The target is a bacterial KTSC domain-containing protein.

Target sequence: MTRLTSLATLTVPLGGQQIELQEIDYETGGIPLLRVRIREGRRFTVFDIDPGTARAWSEAMRAWAARQADATPPGY

Starting minibinder: VSEKELEEVKELAKEVASKAEEPENGGGLGQFYVDEDLEKEAMEAYDRIMELMPLMTLDQLDRMMEFFRNFEDNPGLRKEMLGVLEYYKKKLQ

Predicted complex (target, then binder):
């Protein structure tokens, strides 16, 4: 049976979307995938990404966010 | 895997396609639009397929690739399944 572990859950303040990242453990040993699960009201958008895509995406988001320090108050 | 499990994969693929929608702009990397009422069943079916694939032989992987090449129910799922099958085929070679 597949085991899912929630790694993060974020709510986008402007639109209220819920973004969840899940680690997937296929007990049979499987392709390493990170599940991105986004709720918009009653609809979910779900897709799985490989580690390389996850790294590239997270680095781009982090760099962009760092450049916005003067325009975005700390929300952490 | 058994022949019964290969047939199970085919039925599970039809189940995922019936319960999950493709995004309006076509499929992405495993992208599903799923109604809240159907999500659990669709994702459980999808994950069962994913649990079975590492257990397939090269012959079984080739047979599943042919099935998915002809799978028209959900083009996004077809693209993703072919990618996953190719991954496991390369891993065995």
């Amino acid at each position: 049976m597949t085991r899912l572990t929630s790694l993060a859950t974020l709510t986008v303040p402007l639109g209220g979307q819920q973004i969840e990242l899940q680690e997937i453990d296929y007990e049979t040993g499987g392709i390493p995938l990170l599940r991105v699960r986004i709720r918009e009201g009653r609809r979910f958008t779900v897709f799985d990404i490989d580690p390389g895509t996850a790294r590239a995406w997270s680095e781009a988001m982090r760099a962009w966010a760092a450049r916005q320090a003067d325009a975005t108050p700390p929300g952490y | 895997v058994s022949e019964k499990e290969l047939e199970e994969v085919k039925e599970l693929a039809k189940e995922v396609a019936s319960k999950a929608e493709e995004p309006e702009n076509g499929g992405g990397l495993g992208q599903f639009y799923v109604d809240e009422d159907l999500e659990k069943e669709a994702m459980e079916a999808y994950d069962r397929i994913m649990e079975l694939m590492p257990l397939m032989t090269l012959d079984q992987l080739d047979r599943m690739m042919e099935f998915f090449r002809n799978f028209e129910d959900n083009p996004g799922l077809r693209k993703e399944m072919l990618g996953v099958l190719e991954y496991y085929k390369k891993k065995l070679q």

All structures and binding effects described here are predicted by computation, and none has been measured in the laboratory.

## Step 1: E51T

Swapping E51T in the binder's second helix leaves predicted binding essentially unchanged, so the starting design remains the parent, the best design so far. The glutamate lies against target M1, T2 and Y26 and hydrogen-bonds to T2. Threonine lets go of M1 and T2 but keeps the Y26 contact and a backbone hydrogen bond to target T28, suggesting that reaching the target's N-terminus is dispensable here.

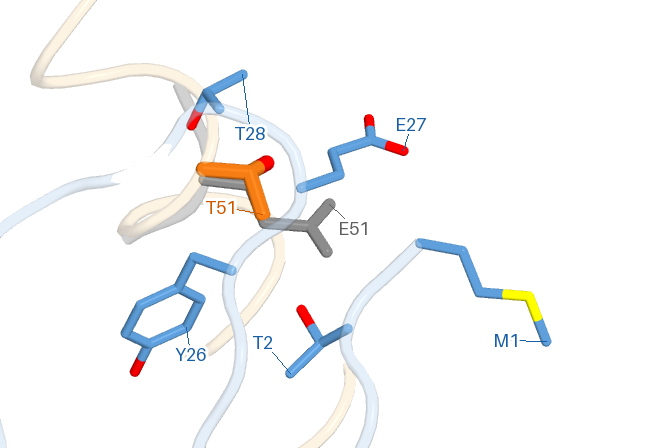
E51T beside target M1, T2, Y26 and T28, with the old side chain gray, the new one orange and target residues blue. These views use one predicted model apiece and draw its polar contacts as dashes; only those that persist from model to model count as bonds in the text.

## Step 2: M43K

M43K, in the same helix, ranks lower and is dropped. Both side chains rest on target R35 and V46, but lysine brings a positive charge close to the arginine. That repulsion probably outweighs the polar contacts gained by binder E36 and E51.

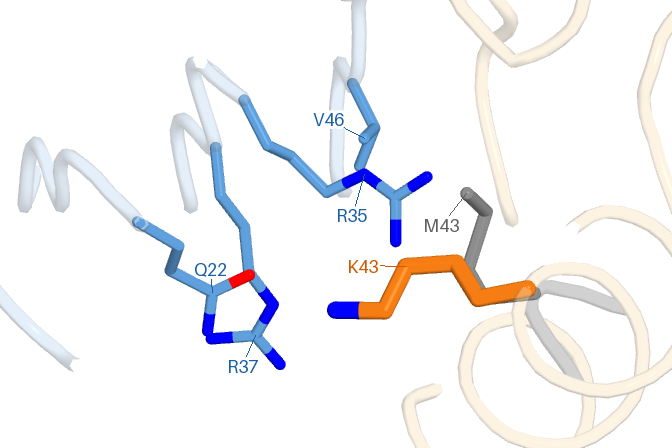
M43K with target Q22, R35, R37 and V46.

## Step 3: E39S

E39S is a poorer predicted binder than the parent. One helical turn before binder M43, the glutamate forms a salt bridge with target R37 and leans on target F44. Serine, short and neutral, is unlikely to do either, though the variant cannot be placed reliably enough to check.

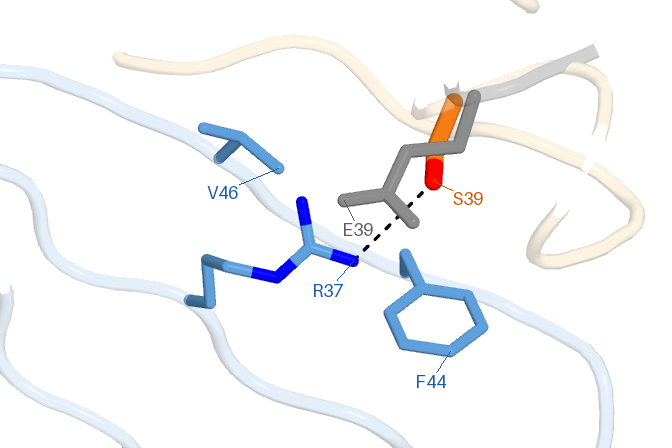
E39S with target R37, F44 and V46.

## Step 4: P54R

The predicted effect of P54R is strongly negative, and proline stays. Late in the second helix, it only grazes the target loop from T28 to G30. A long, charged arginine may fit badly there, or the binder may need proline's local geometry, but no trustworthy arrangement of the complex emerges to settle it.

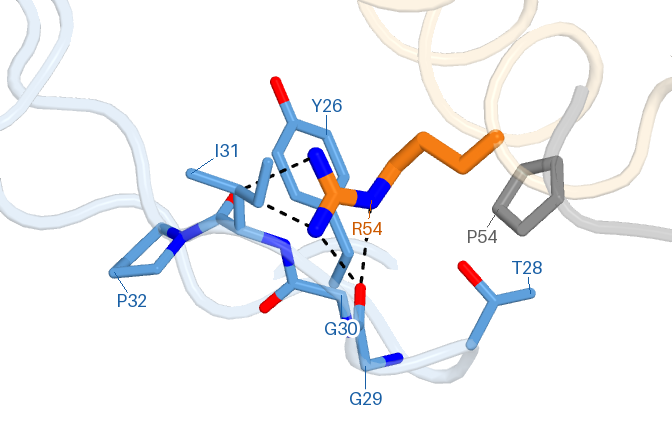
P54R beside target Y26 and the loop from T28 to P32.

## Step 5: Y88Q

With Y88Q, in the fourth helix, predicted binding is reduced and the parent stands. Tyrosine sits against target I31 and hydrogen-bonds to its backbone, whereas glutamine finds no lasting contact. The ring seems to supply both a nonpolar surface and the reach for that bond.

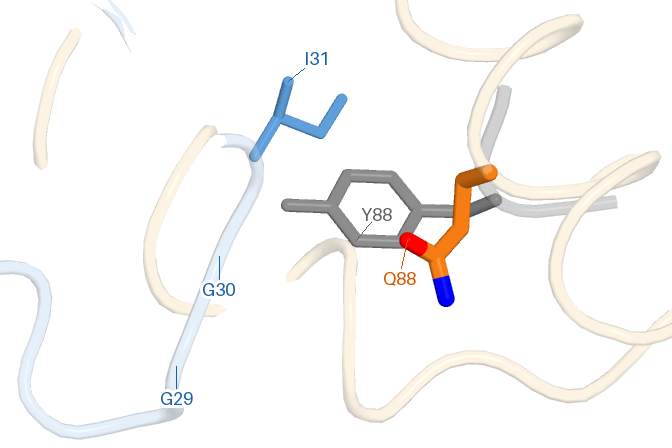
Y88Q with target G29, G30 and I31.

## Step 6: L55I

L55I ranks about level with the parent and is not kept. Either side chain meets target T28 from the second helix, as one might expect of similarly sized hydrophobic residues. New contacts from binder L29 to target F47 and binder P54 to target G30 bring no evident benefit.

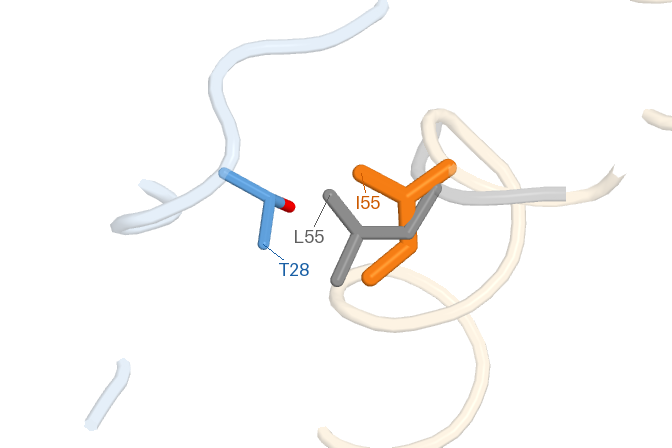
L55I next to target T28.

## Step 7: Y33E

Y33E, in the binder's strand, ranks worse and is set aside. In this parent, tyrosine only brushes target R43, F44 and T45. Glutamate lies along R43 and forms a salt bridge with it, and new hydrogen bonds appear elsewhere, while binder E51 leaves target M1. These mostly favorable-looking changes do not explain the result.

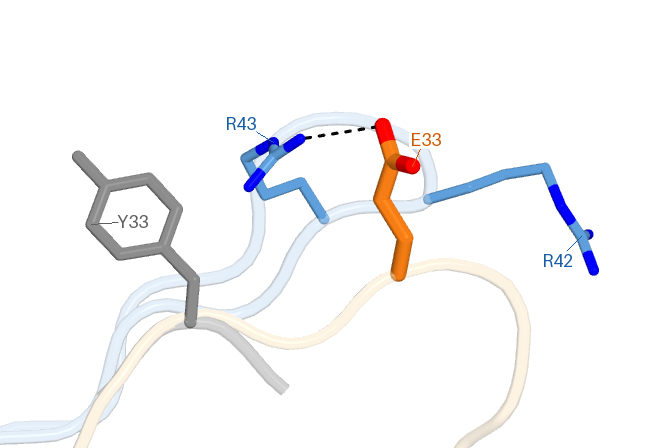
Y33E near target R42 and R43, with the old binder overlaid on the new pose.

## Step 8: V34P

V34P is a better predicted binder and becomes the parent. Valine, in the loop after the strand, makes a main-chain hydrogen bond with target F44. Proline loses it and only skims target R42 and R43. Elsewhere, binder E36 gains a salt bridge to target R37, and binder E51 trades target M1 for contacts with E27 and the T28 backbone. Proline's restricted backbone may help by settling the neighboring strand and helix differently on the target.

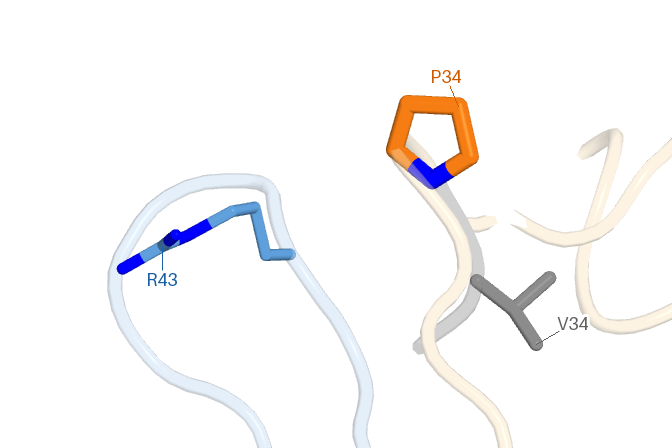
V34P near target R43, with the old binder overlaid on the new pose.

## Step 9: D47H

D47H ranks lower than the new parent and is dropped. Midway along the second helix, aspartate touches target T2, hydrogen-bonds to target Y26 and pairs with the charge of target R35. Histidine keeps T2 but loses Y26 and offers R35 only a hydrogen bond. Binder M43 also loses its packing, and binder D35 its salt bridge, so the cost may extend beyond the missing charge.

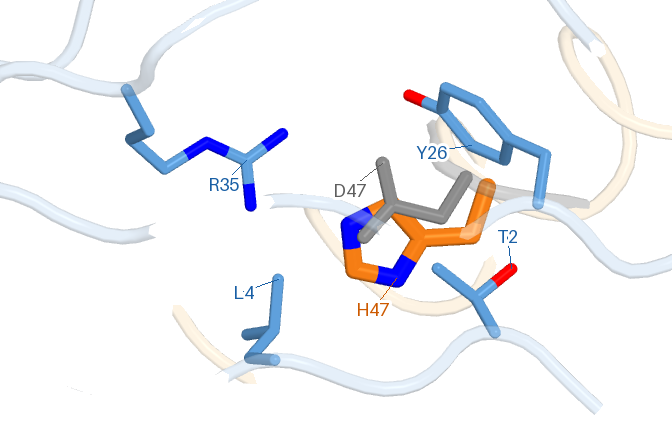
D47H with target T2, L4, Y26 and R35.

## Step 10: D47K

D47K is a far poorer predicted binder, so aspartate stays. The complex is too uncertain to read new contacts from, but the swap replaces the acidic partner of target R35 with a like charge. Together with the milder loss for histidine, this suggests that the site wants a negative charge.

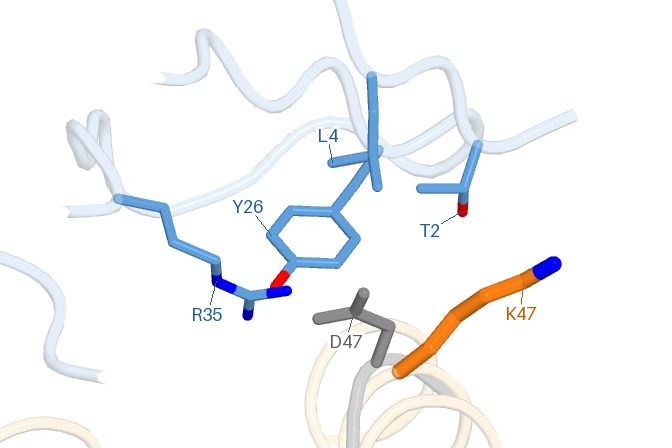
D47K with target T2, L4, Y26 and R35.

## Step 11: F32I

Predicted binding is improved by F32I, which joins V34P in the parent. Before the swap, this strand residue rests on target T45; afterward it lies against target R43. Beta-branched side chains favor extended backbones, so isoleucine may steady the strand, although the change of neighbor alone does not account for the gain.

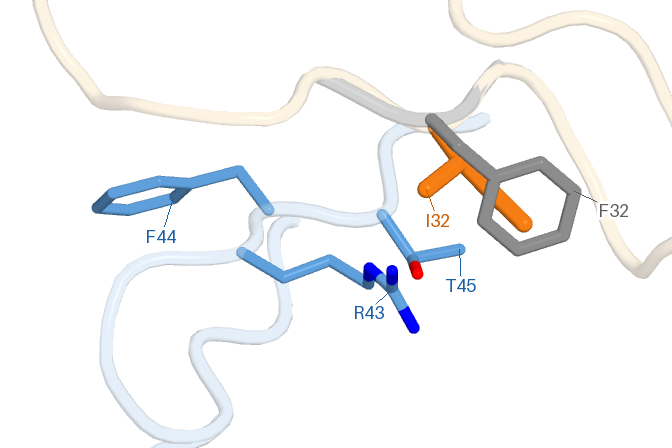
F32I with target R43, F44 and T45.

## Step 12: M50E

M50E, in the second helix, ranks far worse and is discarded. Both residues touch target Y26, but glutamate puts a charge where methionine offers the ring a nonpolar surface. The adjacent binder E51 also loses contacts with target E27 and the T28 backbone. Partly burying a carboxylate next to another acid is a plausible cause.

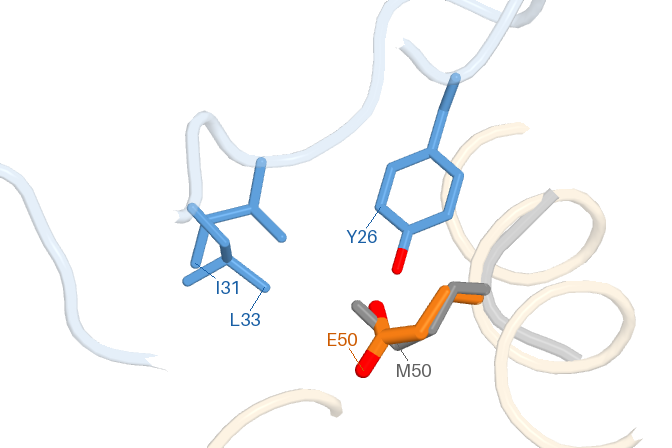
M50E with target Y26, I31 and L33.

## Step 13: Y33F

The predicted effect of Y33F is positive, and the swap is carried forward. The strand now sits differently than at the start, with binder residue 33 pairing with the backbone of target F44 and covering target V46. Both rings make these contacts, so the gain has no visible source; shedding the hydroxyl may simply suit a nonpolar patch. That would fit the earlier loss with glutamate, though the pose differs.

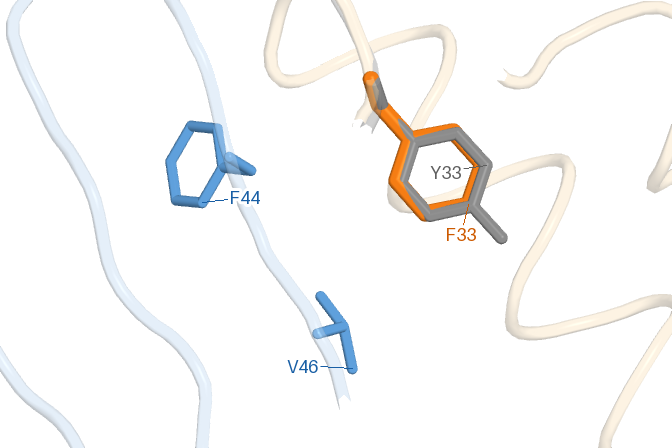
Y33F with target F44 and V46.

## Step 14: E51K

Predicted binding is sharply reduced by E51K, and the parent is retained. Here the glutamate hydrogen-bonds to the backbones of target T2, E27 and T28 and to the threonine side chains. Lysine gains a salt bridge to E27 and keeps its own backbone bond to T28, but the rest of the network goes. Since threonine is tolerated in the starting design, the trouble may be a positive side chain that cannot accept hydrogen bonds, more than the absence of glutamate.

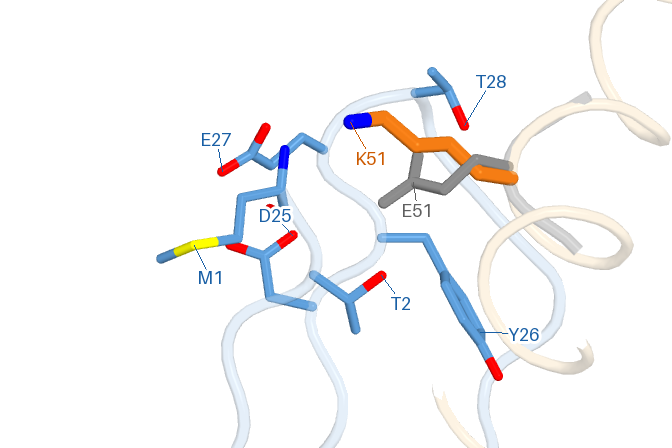
E51K with target M1, T2 and D25 through T28.

## Step 15: P34Y

P34Y ranks lower, so proline remains. Tyrosine makes fuller contact with target R43, yet the salt bridges from binder E21 to R43 and binder D35 to target R42 disappear. The bulky ring may disturb those arginines, and proline's advantage over both valine and tyrosine points to loop shape as what matters.

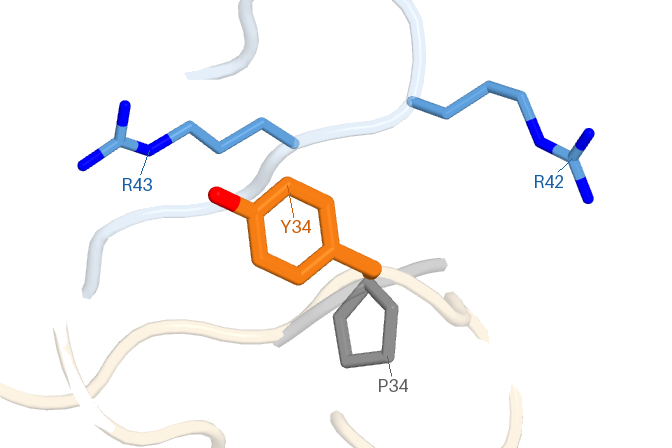
P34Y with target R42 and R43.

## Step 16: Q31L

The predicted effect of Q31L is roughly neutral, and glutamine is kept. Both residues pair with target V46 through a main-chain hydrogen bond, which probably explains why the side chain at this strand position makes so little difference.

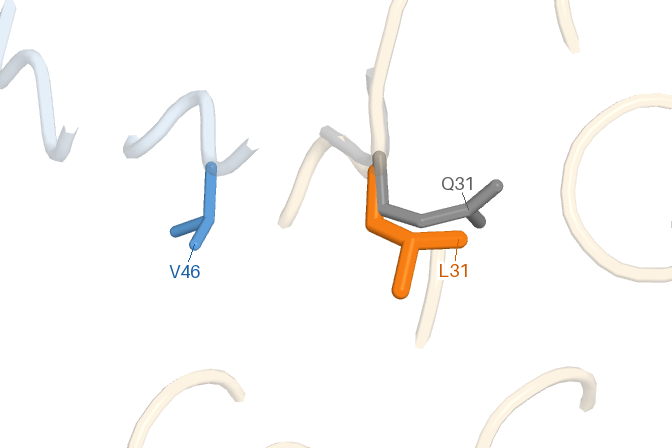
Q31L next to target V46.

## Step 17: F33L

F33L is a much poorer predicted binder and is not adopted. Leucine preserves the backbone bond to target F44 but no longer covers target V46. Binder E39 also leaves V46, binder L29 leaves target F47, and binder E36 loses its salt bridge to target R37. The aromatic ring appears to support the surrounding interface in a way the smaller leucine cannot.

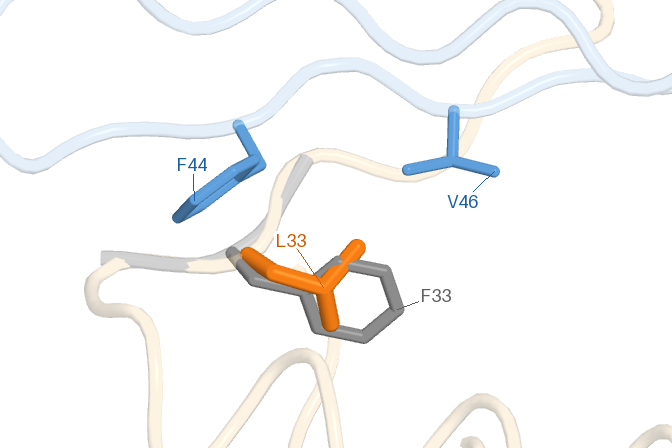
F33L with target F44 and V46.

## The resulting design

The best design carries F32I, Y33F and V34P. It ranks far higher than the start, and its interface is predicted with confidence.

Final sequence: VSEKELEEVKELAKEVASKAEEPENGGGLGQIFPDEDLEKEAMEAYDRIMELMPLMTLDQLDRMMEFFRNFEDNPGLRKEMLGVLEYYKKKLQ

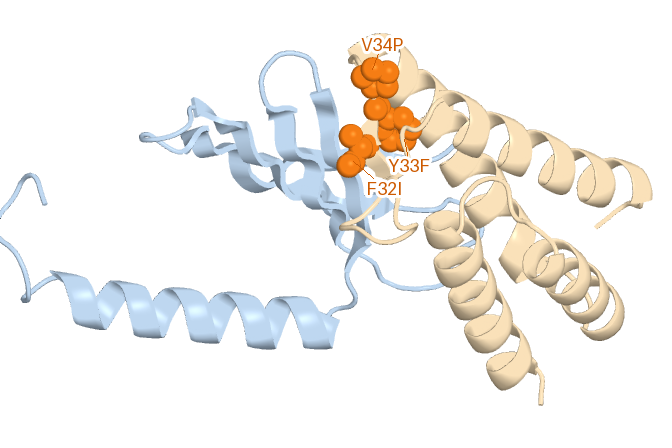
The whole final complex, with the target pale blue, the binder pale orange and the side chains changed by F32I, Y33F and V34P as orange spheres.

## What the target wants

The predictions favor a binder strand that pairs with the backbone of target F44 and V46. Along it, position 31 accepts glutamine or leucine, 32 prefers isoleucine to phenylalanine, and 33 does best with phenylalanine over target V46, followed by proline at 34. Leucine or glutamate at 33 and tyrosine at 34 are disfavored.

They also favor acids facing the target's arginines, especially binder E39 at R37 and binder D47 at R35, interspersed with methionines at 43 and 50 against target V46 and Y26. Beside the target loop from T28 to I31, the binder does best keeping P54 and Y88, while 55 takes leucine or isoleucine and 51 takes glutamate or, at least in the starting design, threonine.

The swaps to avoid are positive charges along the second helix, where each one tried (43, 47, 51 and 54) reduces predicted binding, and an acid at 50. A new salt bridge is not enough reason for a swap, since Y33E and E51K each make one and both rank lower.